# A helical minibinder on parvalbumin, replacement by replacement

Let's begin with the surface our binder covers. The target is a snake parvalbumin, from Colubroidea, and the site runs from a cluster of acidic side chains, across exposed proline, phenylalanine and leucine, to the start of a helix. Our 87-residue minibinder lays its first two helices over it.

Here is the target: MSMSDFLSPLDIAAAIQAFQAPGSFDHRKFFQLTGMSKKSVNQIKNIFKLLDDDENGVIEEDELPFFLQKFQPGARLLTATEMEKFMAAGDRDRDGKVGAEEFQEMVQS

And here is the starting binder: TYQERRLLEFVKRVLERHYERIKLMRIFGEDPRREKRFARKILLLIERVGRFSPELQELVDEIREKIDELEKLAEEVEREYRRLHGQ

Every structure and outcome you'll meet reflects a computer prediction of the interface, and none comes from an experiment. Each replacement is in the binder, and each variant is built from and compared with the current lead, our best design so far.

## Leu7Ala and Val14Ile

First, Leu7Ala with Val14Ile: predicted binding is far looser than at the start. In helix 1, Leu7 rests against the target's Pro65, and Val14 against its Asp62. The variant has no reliable placement on the target, and we can't divide the blame between the two replacements. We keep the starting design.

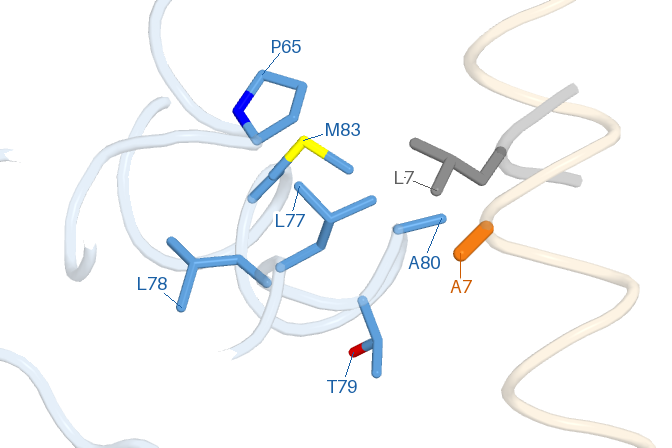
Leu7Ala, with the old side chain gray, the new one orange, and target residues including Pro65, Leu77 and Met83 blue. The close-ups each come from a single predicted structure, whose polar contacts are dashed; the description keeps to bonds found in a majority of the models.

## Arg34Gln

Once Arg34Gln is made, the binder is expected to grip far more loosely. From helix 2, Arg34 forms salt bridges with the target's Asp54, Glu60, Asp62 and Glu63. Glutamine can hydrogen-bond but has no charge to offer that cluster, which probably explains why no convincing complex emerges. The lead stands.

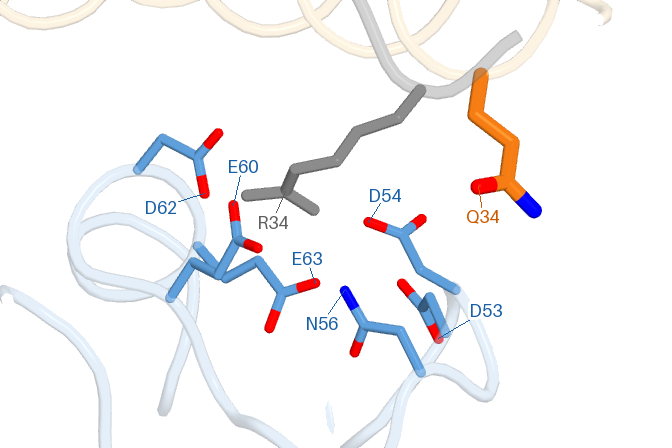
Arg34Gln beside target Asp54, Glu60, Asp62 and Glu63.

## Phe38Asn and Ile42Trp

The binder with Phe38Asn and Ile42Trp is predicted to underperform the current lead badly. In helix 2, Phe38 lies against target Asp62, while Ile42 just grazes target Phe66. Afterward, the binder's position is uncertain. Lost nonpolar surface, added bulk or both could be responsible, and we keep neither replacement.

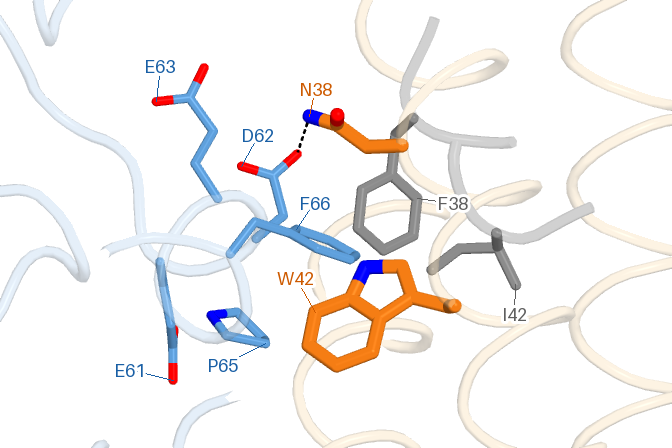
Phe38Asn and Ile42Trp near target Asp62, Pro65 and Phe66.

## Asp31Ser and Gln57Arg

With Asp31Ser and Gln57Arg in place, the modelled binder binds about as before. Position 31 sits in a loop and 57 in helix 3, and neither holds a lasting target contact in either version. Elsewhere, binder Ile42 settles against target Phe66, and binder Arg34 loses its bridge to Glu63. The lead is unchanged.

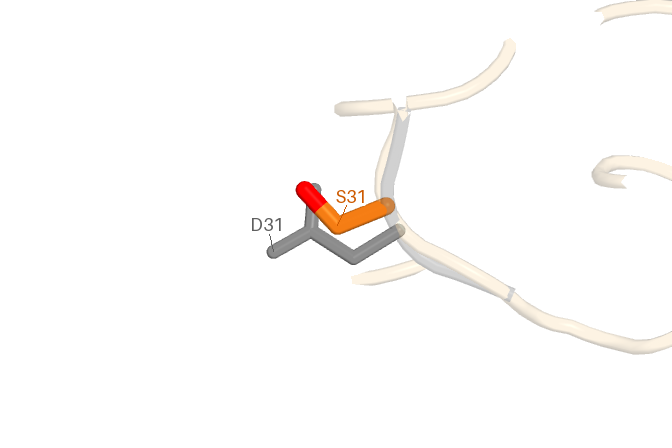
Asp31Ser, with no target residue near enough to draw.

## Leu45Tyr

Now Leu45Tyr: predicted binding is far tighter than the current lead's. Both side chains reach from helix 2 to target Leu77. With tyrosine, the binder's Phe38 and Ile42 also press against target Phe66, although Arg34's bridge to Glu63 goes. Perhaps the broad ring seats the helix better on this nonpolar patch. This variant becomes our lead.

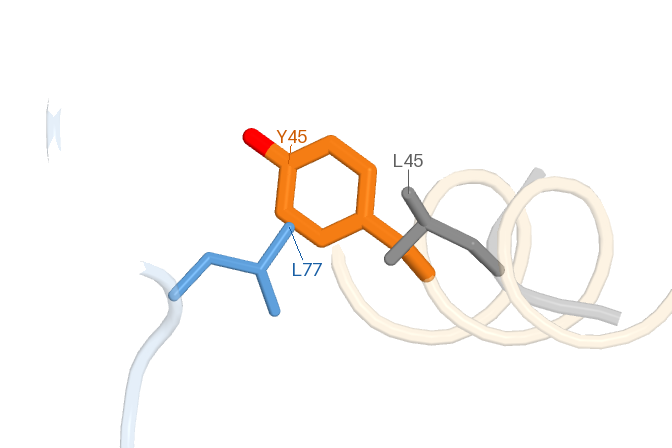
Leu45Tyr next to target Leu77.

## Arg34Glu

Make Arg34Glu, and the computed grip is far looser. The arginine bridges target Asp54, Glu60 and Asp62, whereas the glutamate version can't be placed with confidence. A negative charge among those carboxylates presumably turns attraction into repulsion, so arginine stays.

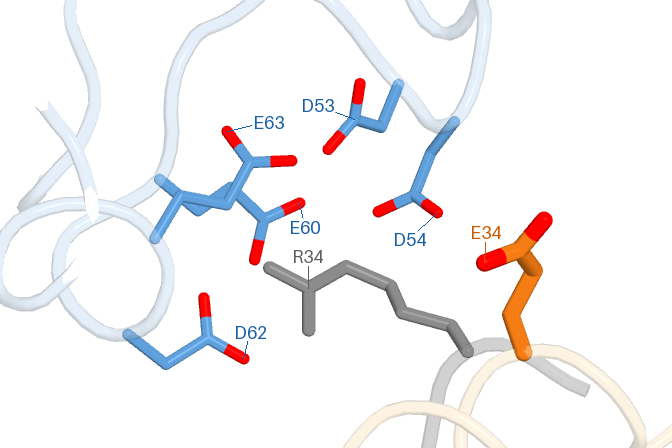
Arg34Glu, laid onto the earlier design's pose, near target Asp54, Glu60 and Asp62.

## Arg17Glu and Arg34Met

The binder with Arg17Glu and Arg34Met is expected to fall far short of the current lead, and has no dependable bound structure. Arg17, in helix 1, only brushes target Asp62, but glutamate there could be repelled. Methionine at 34 is long yet cannot form arginine's salt bridges. Either change may contribute, and we drop both.

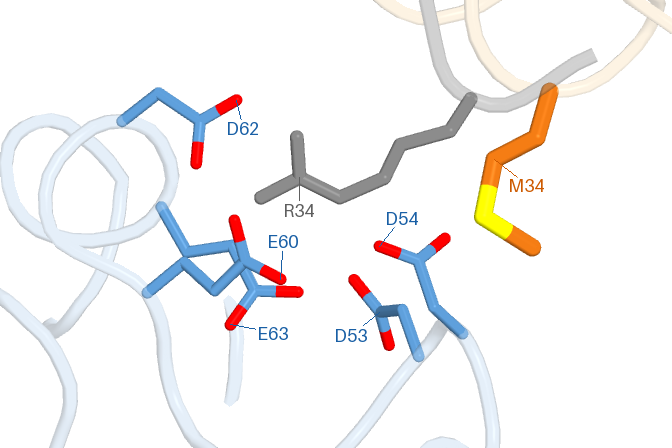
Arg34Met, laid onto the earlier design's pose, near target Asp54, Glu60 and Asp62.

## Arg6His

With Arg6His in place, the binder is predicted to bind far more loosely. Arg6, early in helix 1, touches target Ala80, hydrogen-bonds to Thr81 and pairs with Glu84. Histidine keeps only the Ala80 contact, plausibly because it is shorter and mostly neutral. Binder Gln3 also loses its hydrogen bonds to Thr81, and binder Val14 leaves Asp62. We retain Arg6.

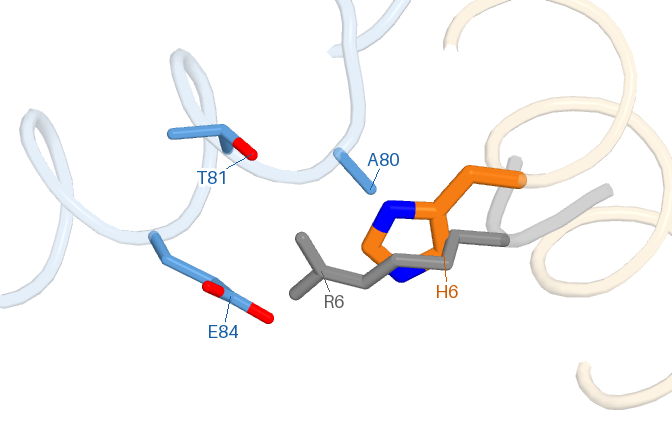
Arg6His beside target Ala80, Thr81 and Glu84.

## Phe38Ile

Next, Phe38Ile: predicted binding is tighter than the current lead's. The ring lies against target Asp62 and Phe66, while isoleucine merely skims those and Glu63. The gains appear nearby: binder His18 leans on Asp62, binder Arg21 forms a salt bridge with it, and Arg34 regains Glu63. A smaller, still nonpolar side chain may let its neighbours approach the acidic cluster. We carry Ile38 forward alongside Tyr45.

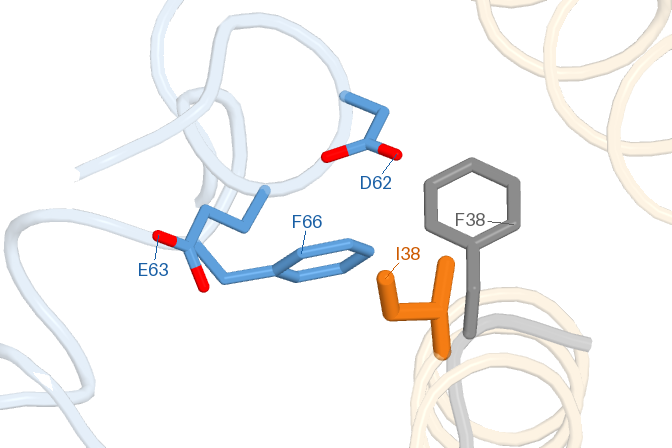
Phe38Ile near target Asp62, Glu63 and Phe66.

## Gln3Glu and Val11Phe

Once Gln3Glu and Val11Phe are made in helix 1, the binder is expected to grip more tightly. Gln3 hydrogen-bonds to target Thr81; glutamate keeps that bond, touches Thr79 and adds bonds to the backbone of Ala80 and Thr81. Those two begin a helix, where a negative charge is generally welcome.

Meanwhile, Val11 has no lasting contact, but phenylalanine reaches the target's nonpolar Pro65, Phe66 and Leu77. Binder Ile38 gains contact with Asp62, while Arg21's bridge and Ile42's contact with Phe66 disappear. We can't credit either replacement alone, and both join the lead.

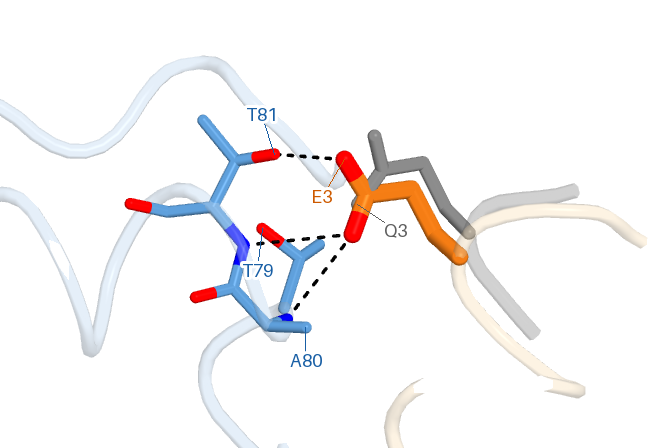
Gln3Glu beside target Thr79, Ala80 and Thr81.

## His18Phe

The binder with His18Phe roughly matches the current lead in predicted binding. Both rings reach from helix 1 to target Asp62, but phenylalanine gives up the hydrogen bond. Binder Arg34 and Ile38 also lose some packing. That hydrogen bond appears dispensable here, though with nothing gained we keep His18.

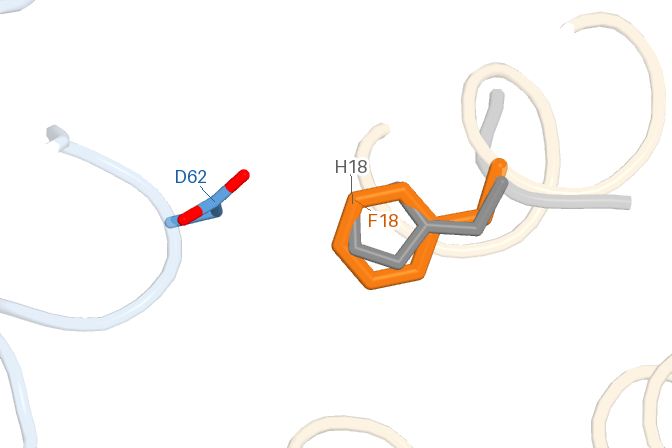
His18Phe next to target Asp62.

## Leu44Glu

With Leu44Glu in place, the binder is expected to bind much as before. Neither side chain at this helix 2 position steadily engages the target. Hydrogen bonds appear from binder Lys41 to target Gln69 and from binder Arg48 to the backbone of target Ala75, without evident benefit. The lead stays.

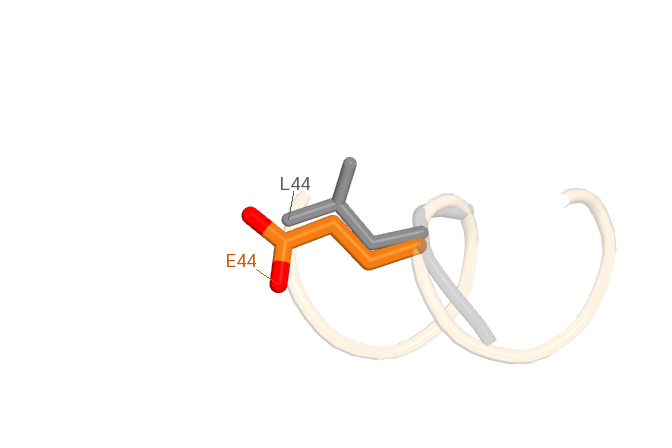
Leu44Glu, with no target residue close enough to show.

## Phe10Met

Now Phe10Met: computed binding is looser than the current lead's. From helix 1, Phe10 nestles among target Glu61, Asp62, Pro65 and Met83. Methionine touches the same residues, so the contacts don't explain the loss. A rigid ring may fit better than a flexible chain. We keep Phe10.

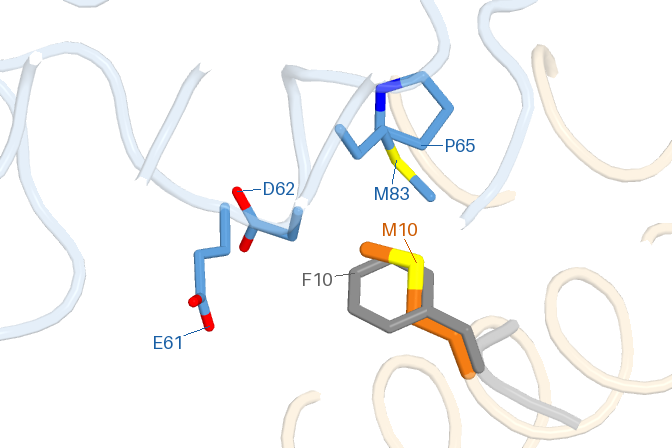
Phe10Met among target Glu61, Asp62, Pro65 and Met83.

## Phe10Ala

Once Phe10Ala is made, the binder is predicted to grip more loosely. Alanine holds none of the ring's contacts with target Glu61, Asp62, Pro65 and Met83, presumably because a methyl group can't span the gap. Phenylalanine remains.

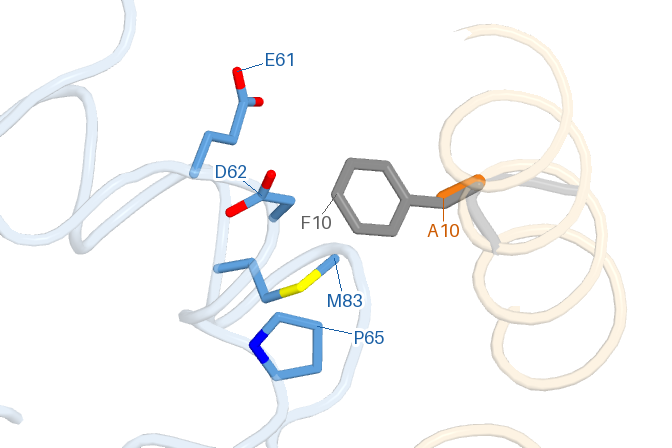
Phe10Ala with target Glu61, Asp62, Pro65 and Met83.

## Leu7Tyr

The binder with Leu7Tyr is expected to underperform the current lead by a wide margin. Leucine sits on target Pro65; tyrosine instead meets Leu77, Leu78 and Thr79, hydrogen-bonding to the backbone of both leucines. Binder Arg21 gains a bridge to target Glu60, but Glu3 loses its hydrogen bonds to Ala80 and Thr81. The larger ring seems to cost more than it earns, so Leu7 stays.

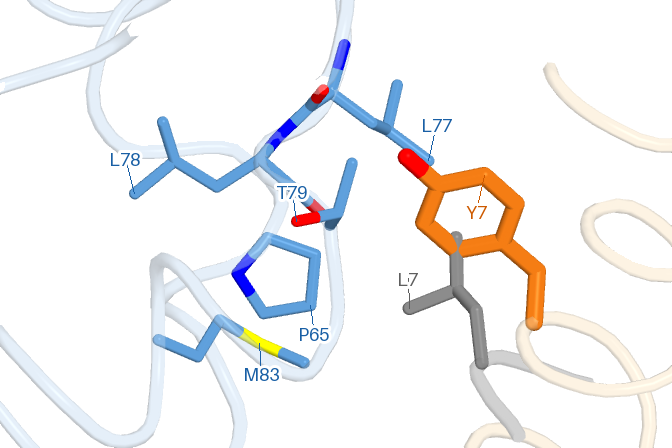
Leu7Tyr near target Pro65, Leu77, Leu78 and Thr79.

## Glu3Leu and Arg6His

With Glu3Leu and Arg6His together, the modelled binder binds more loosely. The two positions still touch target Thr79 and Ala80, but their hydrogen bonds and the bridge to Glu84 vanish, a likely source of the loss. Binder Ile38 also leaves Asp62, and binder Lys41 approaches the like-charged target Lys70. We take neither replacement.

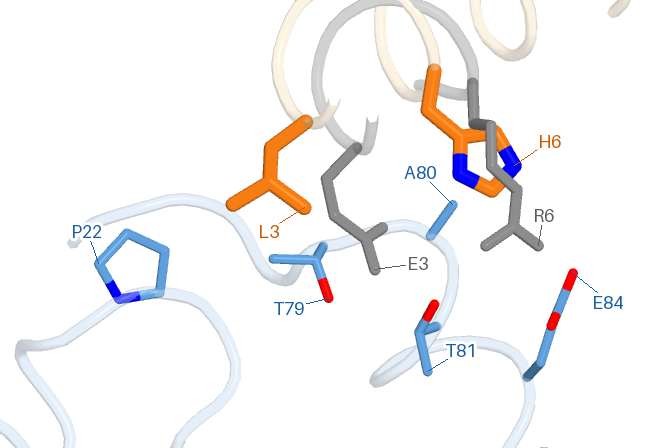
Glu3Leu and Arg6His near target Thr79, Ala80, Thr81 and Glu84.

## Leu7Phe and Phe10Leu

Take Leu7Phe with Phe10Leu: predicted binding is far looser than the current lead's. Phe7 trades target Pro65 for Leu77, Leu78 and Thr79, while Leu10 only grazes Pro65 and Met83 and loses Glu61 and Asp62. Binder Lys41 again nears target Lys70. Glu3 loses its hydrogen bonds, as it does with Tyr7, which casts suspicion on the ring at 7, though either replacement may hurt. We keep neither.

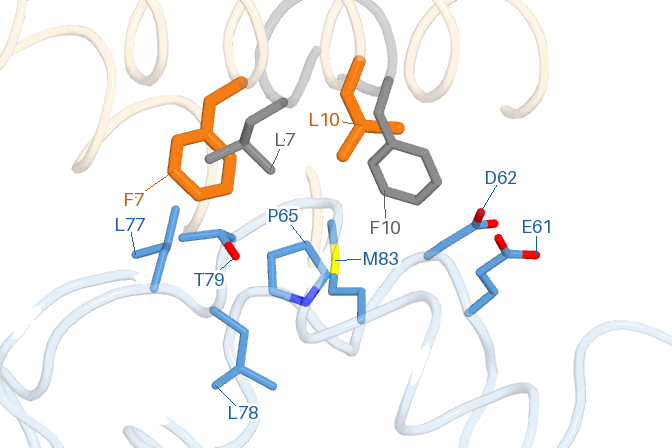
Leu7Phe and Phe10Leu near target Pro65, Leu77, Thr79 and Met83.

## Gln3Glu, Val11Phe, Phe38Ile and Leu45Tyr together

Our best design carries these four replacements. Its modelled interface is confident, and it is predicted to bind far more tightly than the start.

Here is its sequence: TYEERRLLEFFKRVLERHYERIKLMRIFGEDPRREKRIARKILLYIERVGRFSPELQELVDEIREKIDELEKLAEEVEREYRRLHGQ

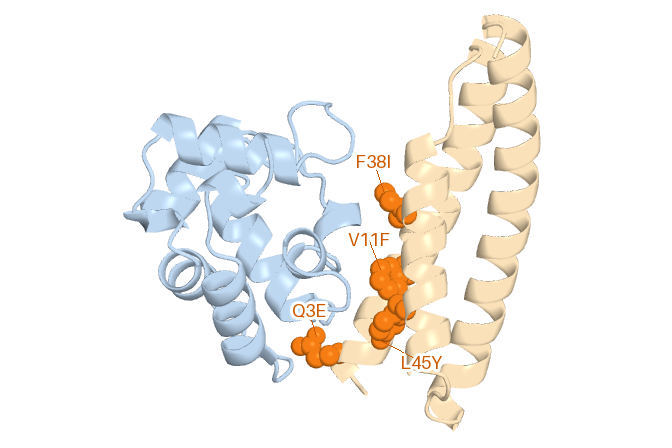
The whole final complex, with the target pale blue, the binder pale orange, and side chains that differ from the start as orange spheres.

So what does this parvalbumin want? At its acidic cluster, the predictions favor arginine at binder position 34, accompanied in this design by Arg37 bridging to target Asp54. Where the target's helix begins at Ala80, they favor polar partners: a long, positive Arg6 and a hydrogen-bonding residue such as Glu3.

Across target Pro65, Phe66 and Leu77, they favor nonpolar surface of a suitable size. In the binder, that means leucine at 7, rings at 10 and 45, and probably a ring at 11, though Phe11 enters only together with Glu3. At 38, beside target Asp62, isoleucine fares better than phenylalanine.

The predictions argue against a neutral or negative residue at 34, histidine at 6, an aromatic ring at 7, and giving up the ring at 10. Above all, they favor side chains that fit their own spot while letting their neighbours keep their hold.